Residue replacements in a minibinder against an archaeal LpdD-like protein

The target was an LpdD-like chaperone-like domain-containing protein from Archaea, and the sequence used may be a single domain of it.

Target sequence: MIMAGEGKHRVWLRKQELDKGLVLMLGGGESSHVGGAAYVTPDGDEDIMEVKGHHDMKVLLPIARGACEKYGVPVMAVGGIHIENASKSDIELLVSNCMELLKCI

Starting binder sequence: SEEEKDEAARRIRAMIREAVESGSEEKEEAAWKKLREMAKEEKDKDIAILIRGFAEAAEAFFLDLYNQ

In silico complex, binder last:
């Protein structure tokens, strides 16, 4: 499991390798939840599931794209991160911490 | 290399911090666009993935903040 950040800005990524694919689970923040899912294939197909009012998909999608490009396999990324009333500096830290996960993927 | 990815991450974080500290939505958008262009020109695949991921995540999070 890959982790970055601390406190309410902590994020984590769990990686499950399959014979012909990769499943990623993203969590952290003040609470973790299933806010969405992204499915990306090496052929360029993208399928997206989004819970109304949740914007976790925009983080899930870059992570799924990055992993798919790196490993050349279909990737399913699921999960979500929530911080209540996030400020601009909360967002900056979350972006930085999520990108630390991508750096280590 | 890990060292090269660490250096890239530090540079990208600095660009994001500077753009955010400017207090200007226009400068933030310019920073995200510059990161996307850097990713297109980057020859190291792992670093290009990192730069593009940063740009996409930053743009997505800050767009949500301004639309909320």
């Amino acid at each position: 499991m890959i982790m970055a950040g601390e406190g309410k800005h902590r994020v984590w990524l769990r990686k499950q390798e399959l014979d012909k694919g990769l499943v990623l689970m993203l969590g952290g923040g003040e609470s973790s939840h299933v806010g969405g899912a992204a499915y990306v294939t090496p052929d360029g197909d993208e399928d997206i599931m989004e819970v109304k009012g949740h914007h976790d998909m925009k983080v899930l999608l870059p992570i799924a794209r990055g992993a798919c490009e790196k490993y050349g396999v279909p990737v399913m990324a699921v999960g979500g991160i929530h911080i209540e009333n996030a400020s601009k500096s909360d967002i900056e830290l979350l972006v930085s911490n999520c990108m630390e996960l991508l750096k280590c993927i | 290399s890990e060292e090269e990815k660490d250096e890239a991450a530090r540079r990208i974080r600095a660009m994001i911090r500077e753009a955010v500290e400017s207090g200007s939505e226009e400068k933030e958008e310019a920073a995200w666009k510059k990161l996307r262009e850097m990713a297109k020109e980057e020859k190291d695949k792992d670093i290009a993935i990192l730069i593009r991921g940063f740009a996409e995540a930053a743009e997505a999070f800050f767009l949500d903040l301004y639309n909320q």

The site was a helical surface formed by target residues between Lys58 and Lys70 and between Lys88 and Lys103, a mixture of charged and nonpolar side chains. All structures and binding outcomes here were computed, and none was measured in an assay. The starting binder, a helical protein of 68 residues, could not be placed reliably on the target. Each design was one replacement in the best binder so far, the incumbent, and was compared with it.

The first design changed glutamate 59 to arginine in the binder's third helix. With no reliable pose, the glutamate had no known target partner. The replacement was predicted to impair binding. The variant's position was just as uncertain, so no contact could explain the decline. The starting binder remained the incumbent.

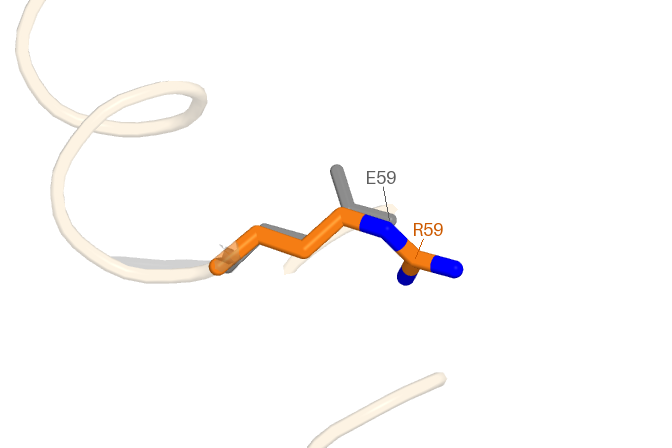
Binder glutamate 59 to arginine, with the old side chain gray and the new one orange; target residues, blue in the close-ups, are too distant to be drawn here. Each close-up shows one of several predicted models, with close polar atoms joined by dashes; the text goes by what most predictions agree on, which may be fewer bonds.

Also in the third helix, aspartate 64, whose contacts were likewise unknown, was changed to glutamine. The predicted verdict was neutral. The glutamine grazed the target's His55, Asp56 and Met57, apparently too lightly to matter, and was not kept.

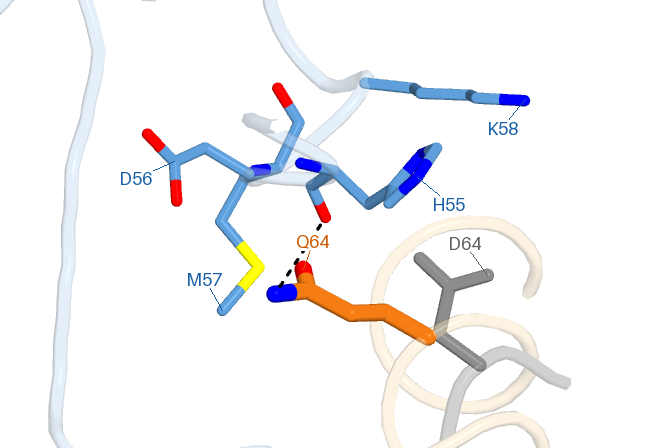
Binder aspartate 64 to glutamine, with target His55, Asp56, Met57 and Lys58.

In the first helix, aspartate 6 had no assignable partner either when it was changed to tyrosine. Predicted affinity for the variant went down. It still lacked a dependable pose, which left the cost of trading a small acid for an aromatic ring unexplained. The aspartate stayed.

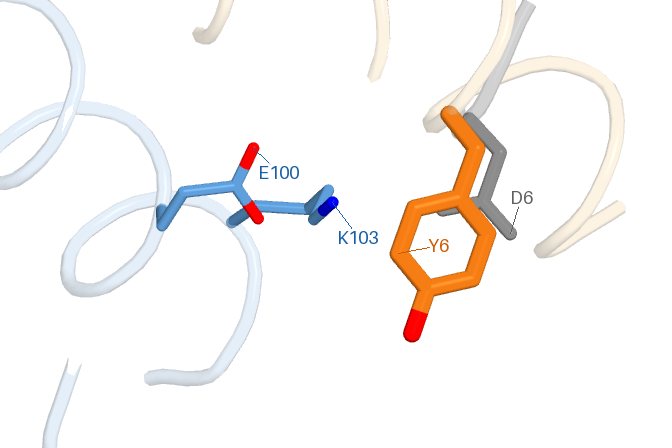
Binder aspartate 6 to tyrosine, with target Glu100 and Lys103.

The next design changed alanine 58 to methionine, at another third-helix position with no established contacts. With this replacement, the modelled binder appeared to bind the target far more tightly. The methionine rested against the target's Val95. A long, flexible, nonpolar side chain can reach a surface that alanine's methyl group cannot, and this hydrophobic contact plausibly gave the helix a place to settle. The design became the incumbent.

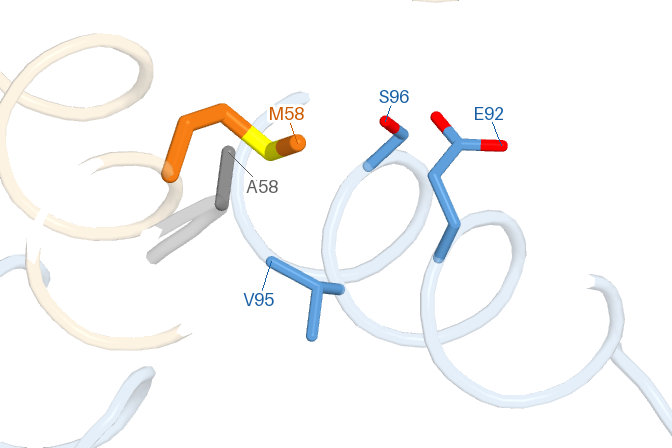
Binder alanine 58 to methionine, with target Glu92, Val95 and Ser96.

Next door, alanine 57 lay against the target's Met99 and was changed to glycine. This was predicted to improve binding. The glycine made only light contact with target Lys58, Pro62, Val95 and Met99, and the binder's Asp64 lost a salt bridge to Lys58. Glycine usually destabilizes a helix, so the gain suggested a close fit at this spot, where removing even a methyl group could let the helix sit better. The glycine was carried forward alongside Met58.

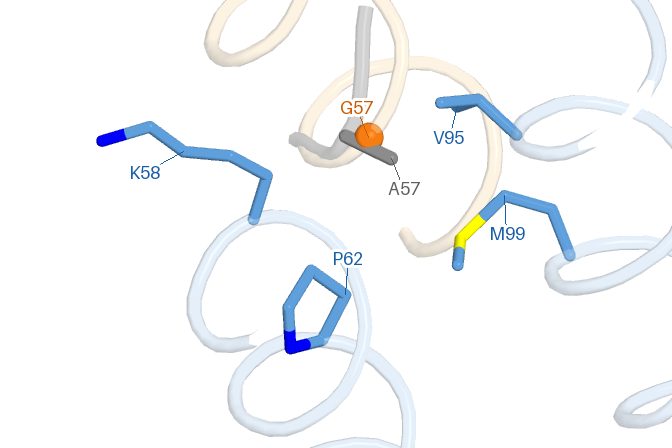
Binder alanine 57 to glycine, with target Lys58, Pro62, Val95 and Met99.

Alanine 60, a third-helix residue touching the target's Lys58, was changed to leucine. The computed verdict was no real change. Leucine kept that contact and reached target Pro62, while the salt bridge from binder Asp64 to Lys58 returned. The position evidently had room for a larger side chain, but the added contacts brought no net benefit, and the incumbent stood.

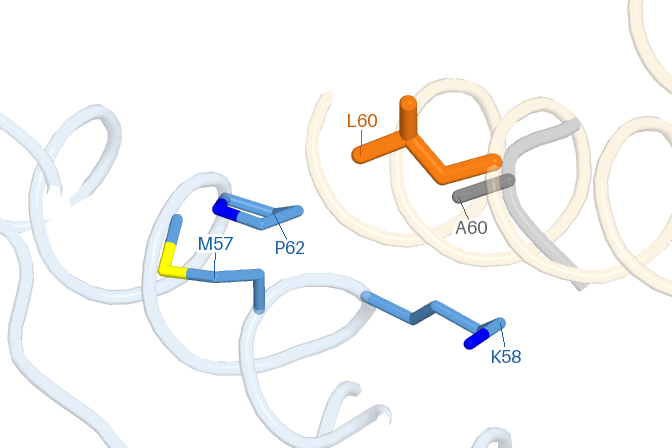
Binder alanine 60 to leucine, with target Met57, Lys58 and Pro62.

Near the start of the third helix, lysine 45 lay against the target's Glu69 and hydrogen-bonded to its backbone. It was changed to glutamate. Predicted affinity stayed about the same. The glutamate had no lasting target contact, as might be expected of one acid near another. Elsewhere, binder Arg17 gained a salt bridge to target Glu92, and binder Met58 met that same residue. Target Lys88 gained a contact with binder Val20 and lost one with Leu65. These shifts may have offset the local loss. The replacement was not kept.

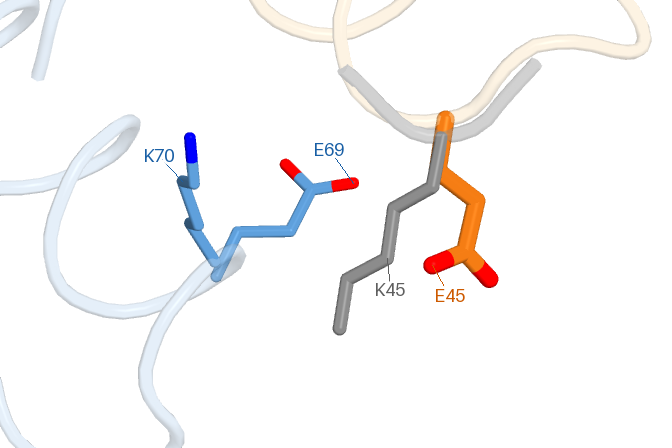
Binder lysine 45 to glutamate, with target Glu69 and Lys70.

Arginine 36, in the second helix, had no persistent contact with the target and was changed to tyrosine. With tyrosine there, the binder appeared to bind more tightly in the prediction. The new ring did not engage the target either, so the contacts did not explain the gain. An effect on the binder's own helix packing was possible but unproven. This design became the incumbent.

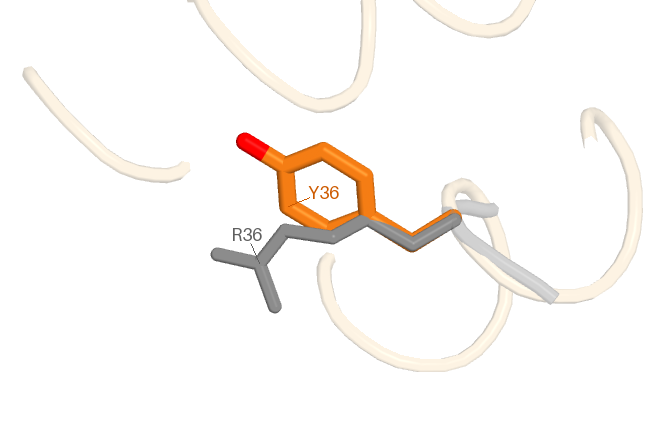
Binder arginine 36 to tyrosine, with no target residue close enough to be drawn.

One turn along, lysine 40 also stood clear of the target and was changed to arginine. That was predicted to make no real difference to binding. The arginine preserved the positive charge and found no target partner, which fitted a conservative exchange away from the interface. The lysine was retained.

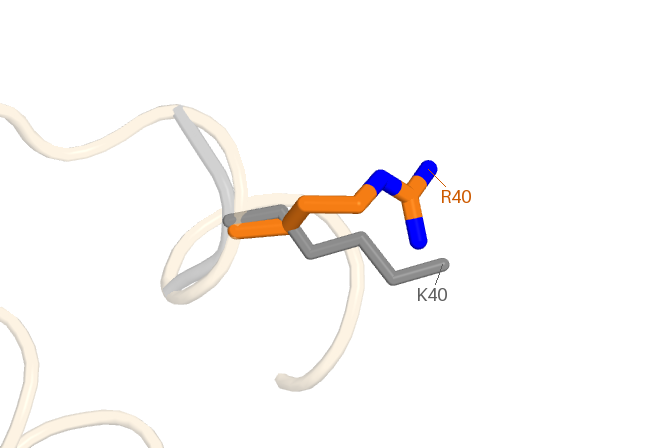
Binder lysine 40 to arginine, with no target residue within drawing range.

Phenylalanine 61, in the third helix, lay across the target's Lys88, Ile91 and Glu92. It was changed to leucine. The predicted verdict was a draw. Of the three contacts, leucine kept only Glu92, which suggested that a smaller hydrophobic side chain sufficed and that the ring's wider reach was not essential. The incumbent kept its phenylalanine.

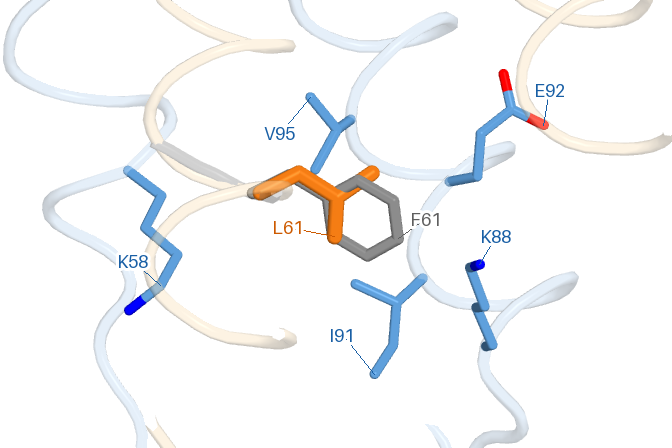
Binder phenylalanine 61 to leucine, with target Lys58, Lys88, Ile91, Glu92 and Val95.

The replacement of glutamate 59 with arginine was then made in the current incumbent, where the glutamate had no steady partner on the target. Predicted affinity went down sharply. The arginine had no such partner either. Binder Phe61 gained a contact with target Val95, but the first helix lost the contacts of Asp6 with target Lys103, Ala9 with Glu100 and Arg13 with Ser96. Since the charge reversal had now hurt in two backgrounds, it may have acted indirectly, by disturbing the binder's fold or its overall charge balance. Glu59 stayed.

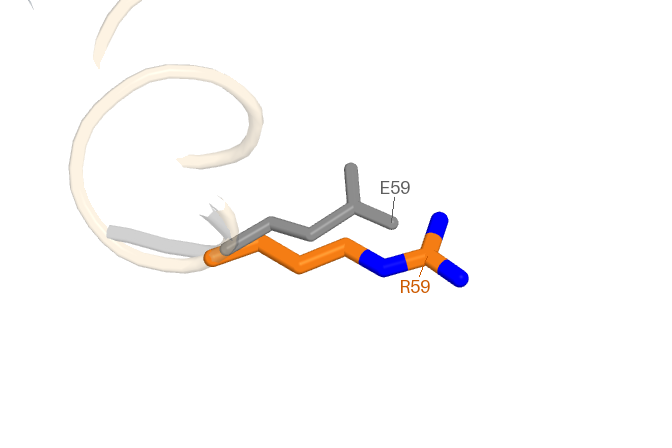
Binder glutamate 59 to arginine in the later background, with no target residue near enough to be drawn.

Glycine 53, in the middle of the third helix, brushed the target's Pro62, Met99 and Leu102. It was changed to phenylalanine. With this replacement, the modelled binder appeared to bind far less tightly, and it could no longer be placed with confidence. The nonpolar surroundings might have suited a ring chemically, but the helix seemingly ran too close to the target to leave room for one. The glycine was retained.

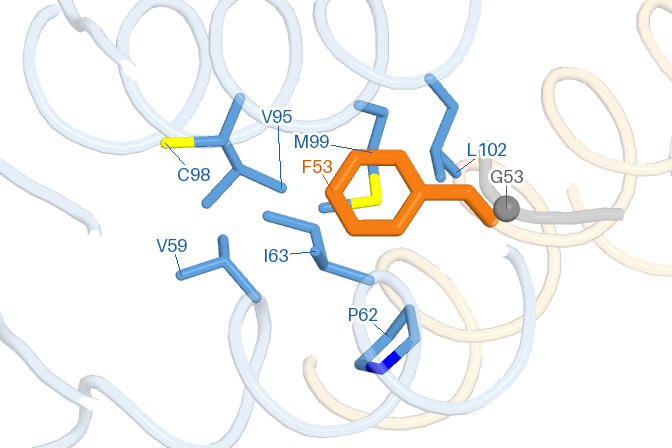
Binder glycine 53 to phenylalanine, laid onto the earlier design's pose, with nearby target residues including Pro62, Val95, Met99 and Leu102.

Lysine 45 to glutamate was repeated, now with Tyr36 present. The lysine still touched the target's Glu69 and hydrogen-bonded to its backbone. The replacement made little difference to predicted binding. Both interactions disappeared again, this time without compensating contacts elsewhere, so the simpler reading was that they contributed little. The incumbent was unchanged.

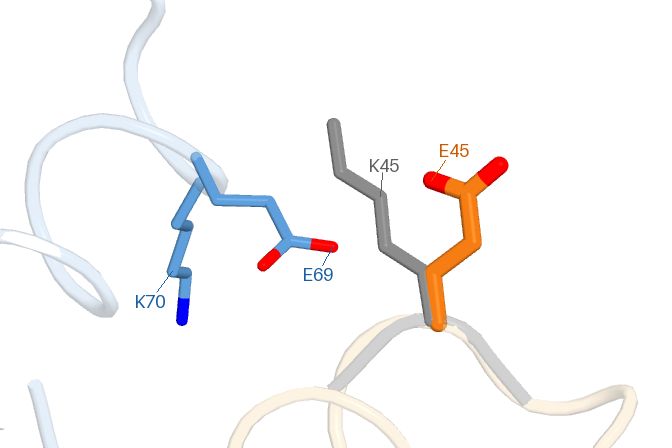
Binder lysine 45 to glutamate in the later background, with target Glu69 and Lys70.

In the second helix, glutamate 28 formed a salt bridge with the target's Lys88 and was changed to valine. The computed verdict was a loss. Valine did not hold on to the target, and the contacts of binder Lys45 with target Glu69 and binder Phe61 with target Lys88 also lapsed. Besides removing the charge, the replacement put a nonpolar, beta-branched residue into a helix at a probably exposed spot, and this design alone could not separate those effects. It was set aside.

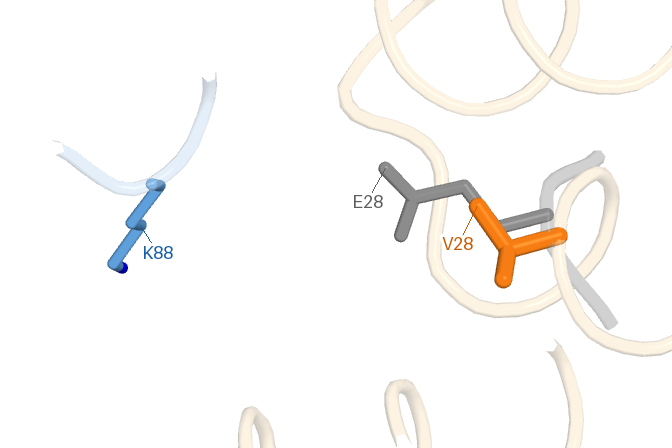
Binder glutamate 28 to valine, with target Lys88.

Aspartate 46, early in the third helix, made a salt bridge with the target's Lys70. It was changed to glutamate. Predicted affinity fell by a large margin. Although the charge was the same, the glutamate only skimmed Lys70 and the salt bridge was gone. The extra methylene probably carried the carboxylate out of position, suggesting that length mattered here as well as charge. Asp46 stayed.

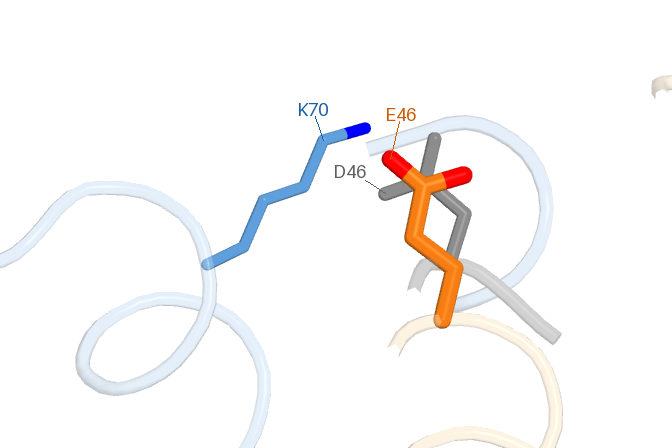
Binder aspartate 46 to glutamate, with target Lys70.

A turn further on, isoleucine 49 covered the target's Gly66, Glu69 and Lys70 and was changed to glutamine. With glutamine, the binder appeared to bind less tightly in the prediction. The new side chain touched Gly66 and hydrogen-bonded to its backbone but gave up the other two residues. Binder Asp6 also lost its contact with target Lys103, and binder Lys45 lost its hold on Glu69. A hydrogen bond was apparently poor compensation for nonpolar cover over the glycine and the neighboring side-chain stems. The isoleucine was retained.

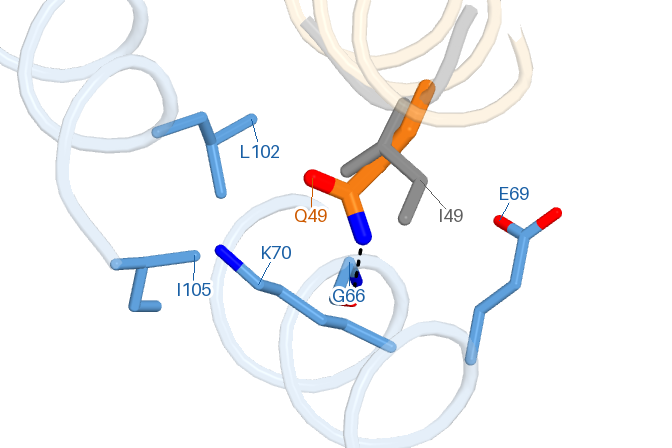
Binder isoleucine 49 to glutamine, with target Gly66, Glu69, Lys70, Leu102 and Ile105.

Glutamate 28, still paired with the target's Lys88, was next changed to serine. The replacement was predicted to improve binding. Like valine, serine made no lasting target contact, and binder Phe61 again parted from Lys88. The salt bridge was therefore dispensable, and its loss alone was unlikely to explain the valine result. A small polar residue may simply have suited this part of the binder, though no new contact accounted for the gain. The design became the incumbent.

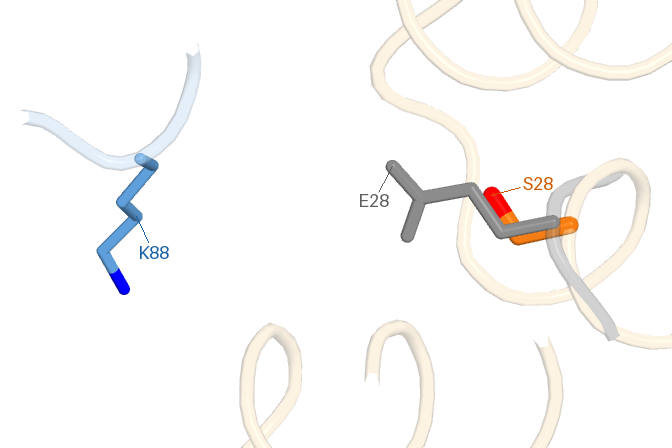
Binder glutamate 28 to serine, with target Lys88.

Leucine 50, in the third helix, nestled against the target's Leu102 and Lys103 and was changed to tyrosine. The predicted verdict was a loss. Tyrosine kept both contacts and added packing and a hydrogen bond with target Glu100. However, binder Phe54 lost its own contact with Glu100, and binder Lys45 lost its hydrogen bond to the backbone of target Glu69. The larger ring may have crowded its neighbor and shifted the helix. Leu50 was kept.

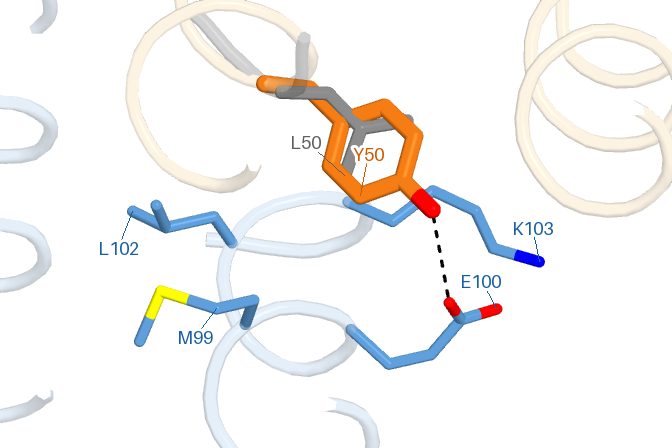
Binder leucine 50 to tyrosine, with target Met99, Glu100, Leu102 and Lys103.

The best design overall carried four replacements: alanine 58 to methionine, alanine 57 to glycine, arginine 36 to tyrosine and glutamate 28 to serine. It had a confidently modelled interface and was predicted to bind far better than the starting binder.

Final binder sequence: SEEEKDEAARRIRAMIREAVESGSEEKSEAAWKKLYEMAKEEKDKDIAILIRGFAEGMEAFFLDLYNQ

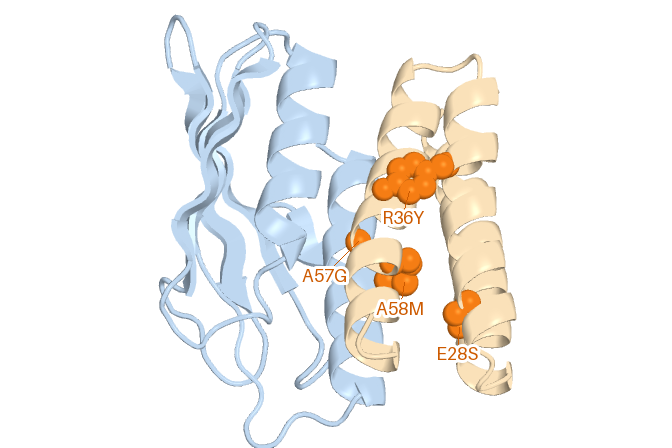
The final complex, with the target pale blue, the binder pale orange and the side chains that differ from the start shown as orange spheres.

The predictions favored a binder whose third helix lay close along the target's helical face. They favored methionine at binder position 58 against target Val95, isoleucine at 49 over Gly66, Glu69 and Lys70, and leucine at 50 against Leu102 and Lys103. Glycine was preferred at 53 and 57, facing target Pro62 and Met99. Binder Phe54 covered target Ser96, Met99 and Glu100 but was never varied, while positions 60 and 61 both tolerated leucine.

Among the charged contacts, the clearest preference was for a short acid, Asp46, opposite target Lys70. The final model also paired binder Arg52 with target Glu69, Glu56 with Arg65, and Asp64 with Lys58. The first helix supplied Asp6 to target Lys103, Arg13 to Asn97 and Glu100, and Ile16 and Val20 against Glu92. Most of these were not tested individually, and the contacts of binder Lys45 and Glu28 proved expendable. Away from direct contact, the predictions favored Ser28, Tyr36 and Glu59.

They argued against bulky rings at binder positions 50 and 53, a longer acid at 46, a polar amide at 49, valine at 28 and arginine at 59. Where the two proteins came close, a side chain of fitting size and character was favored over one that merely added a hydrogen bond.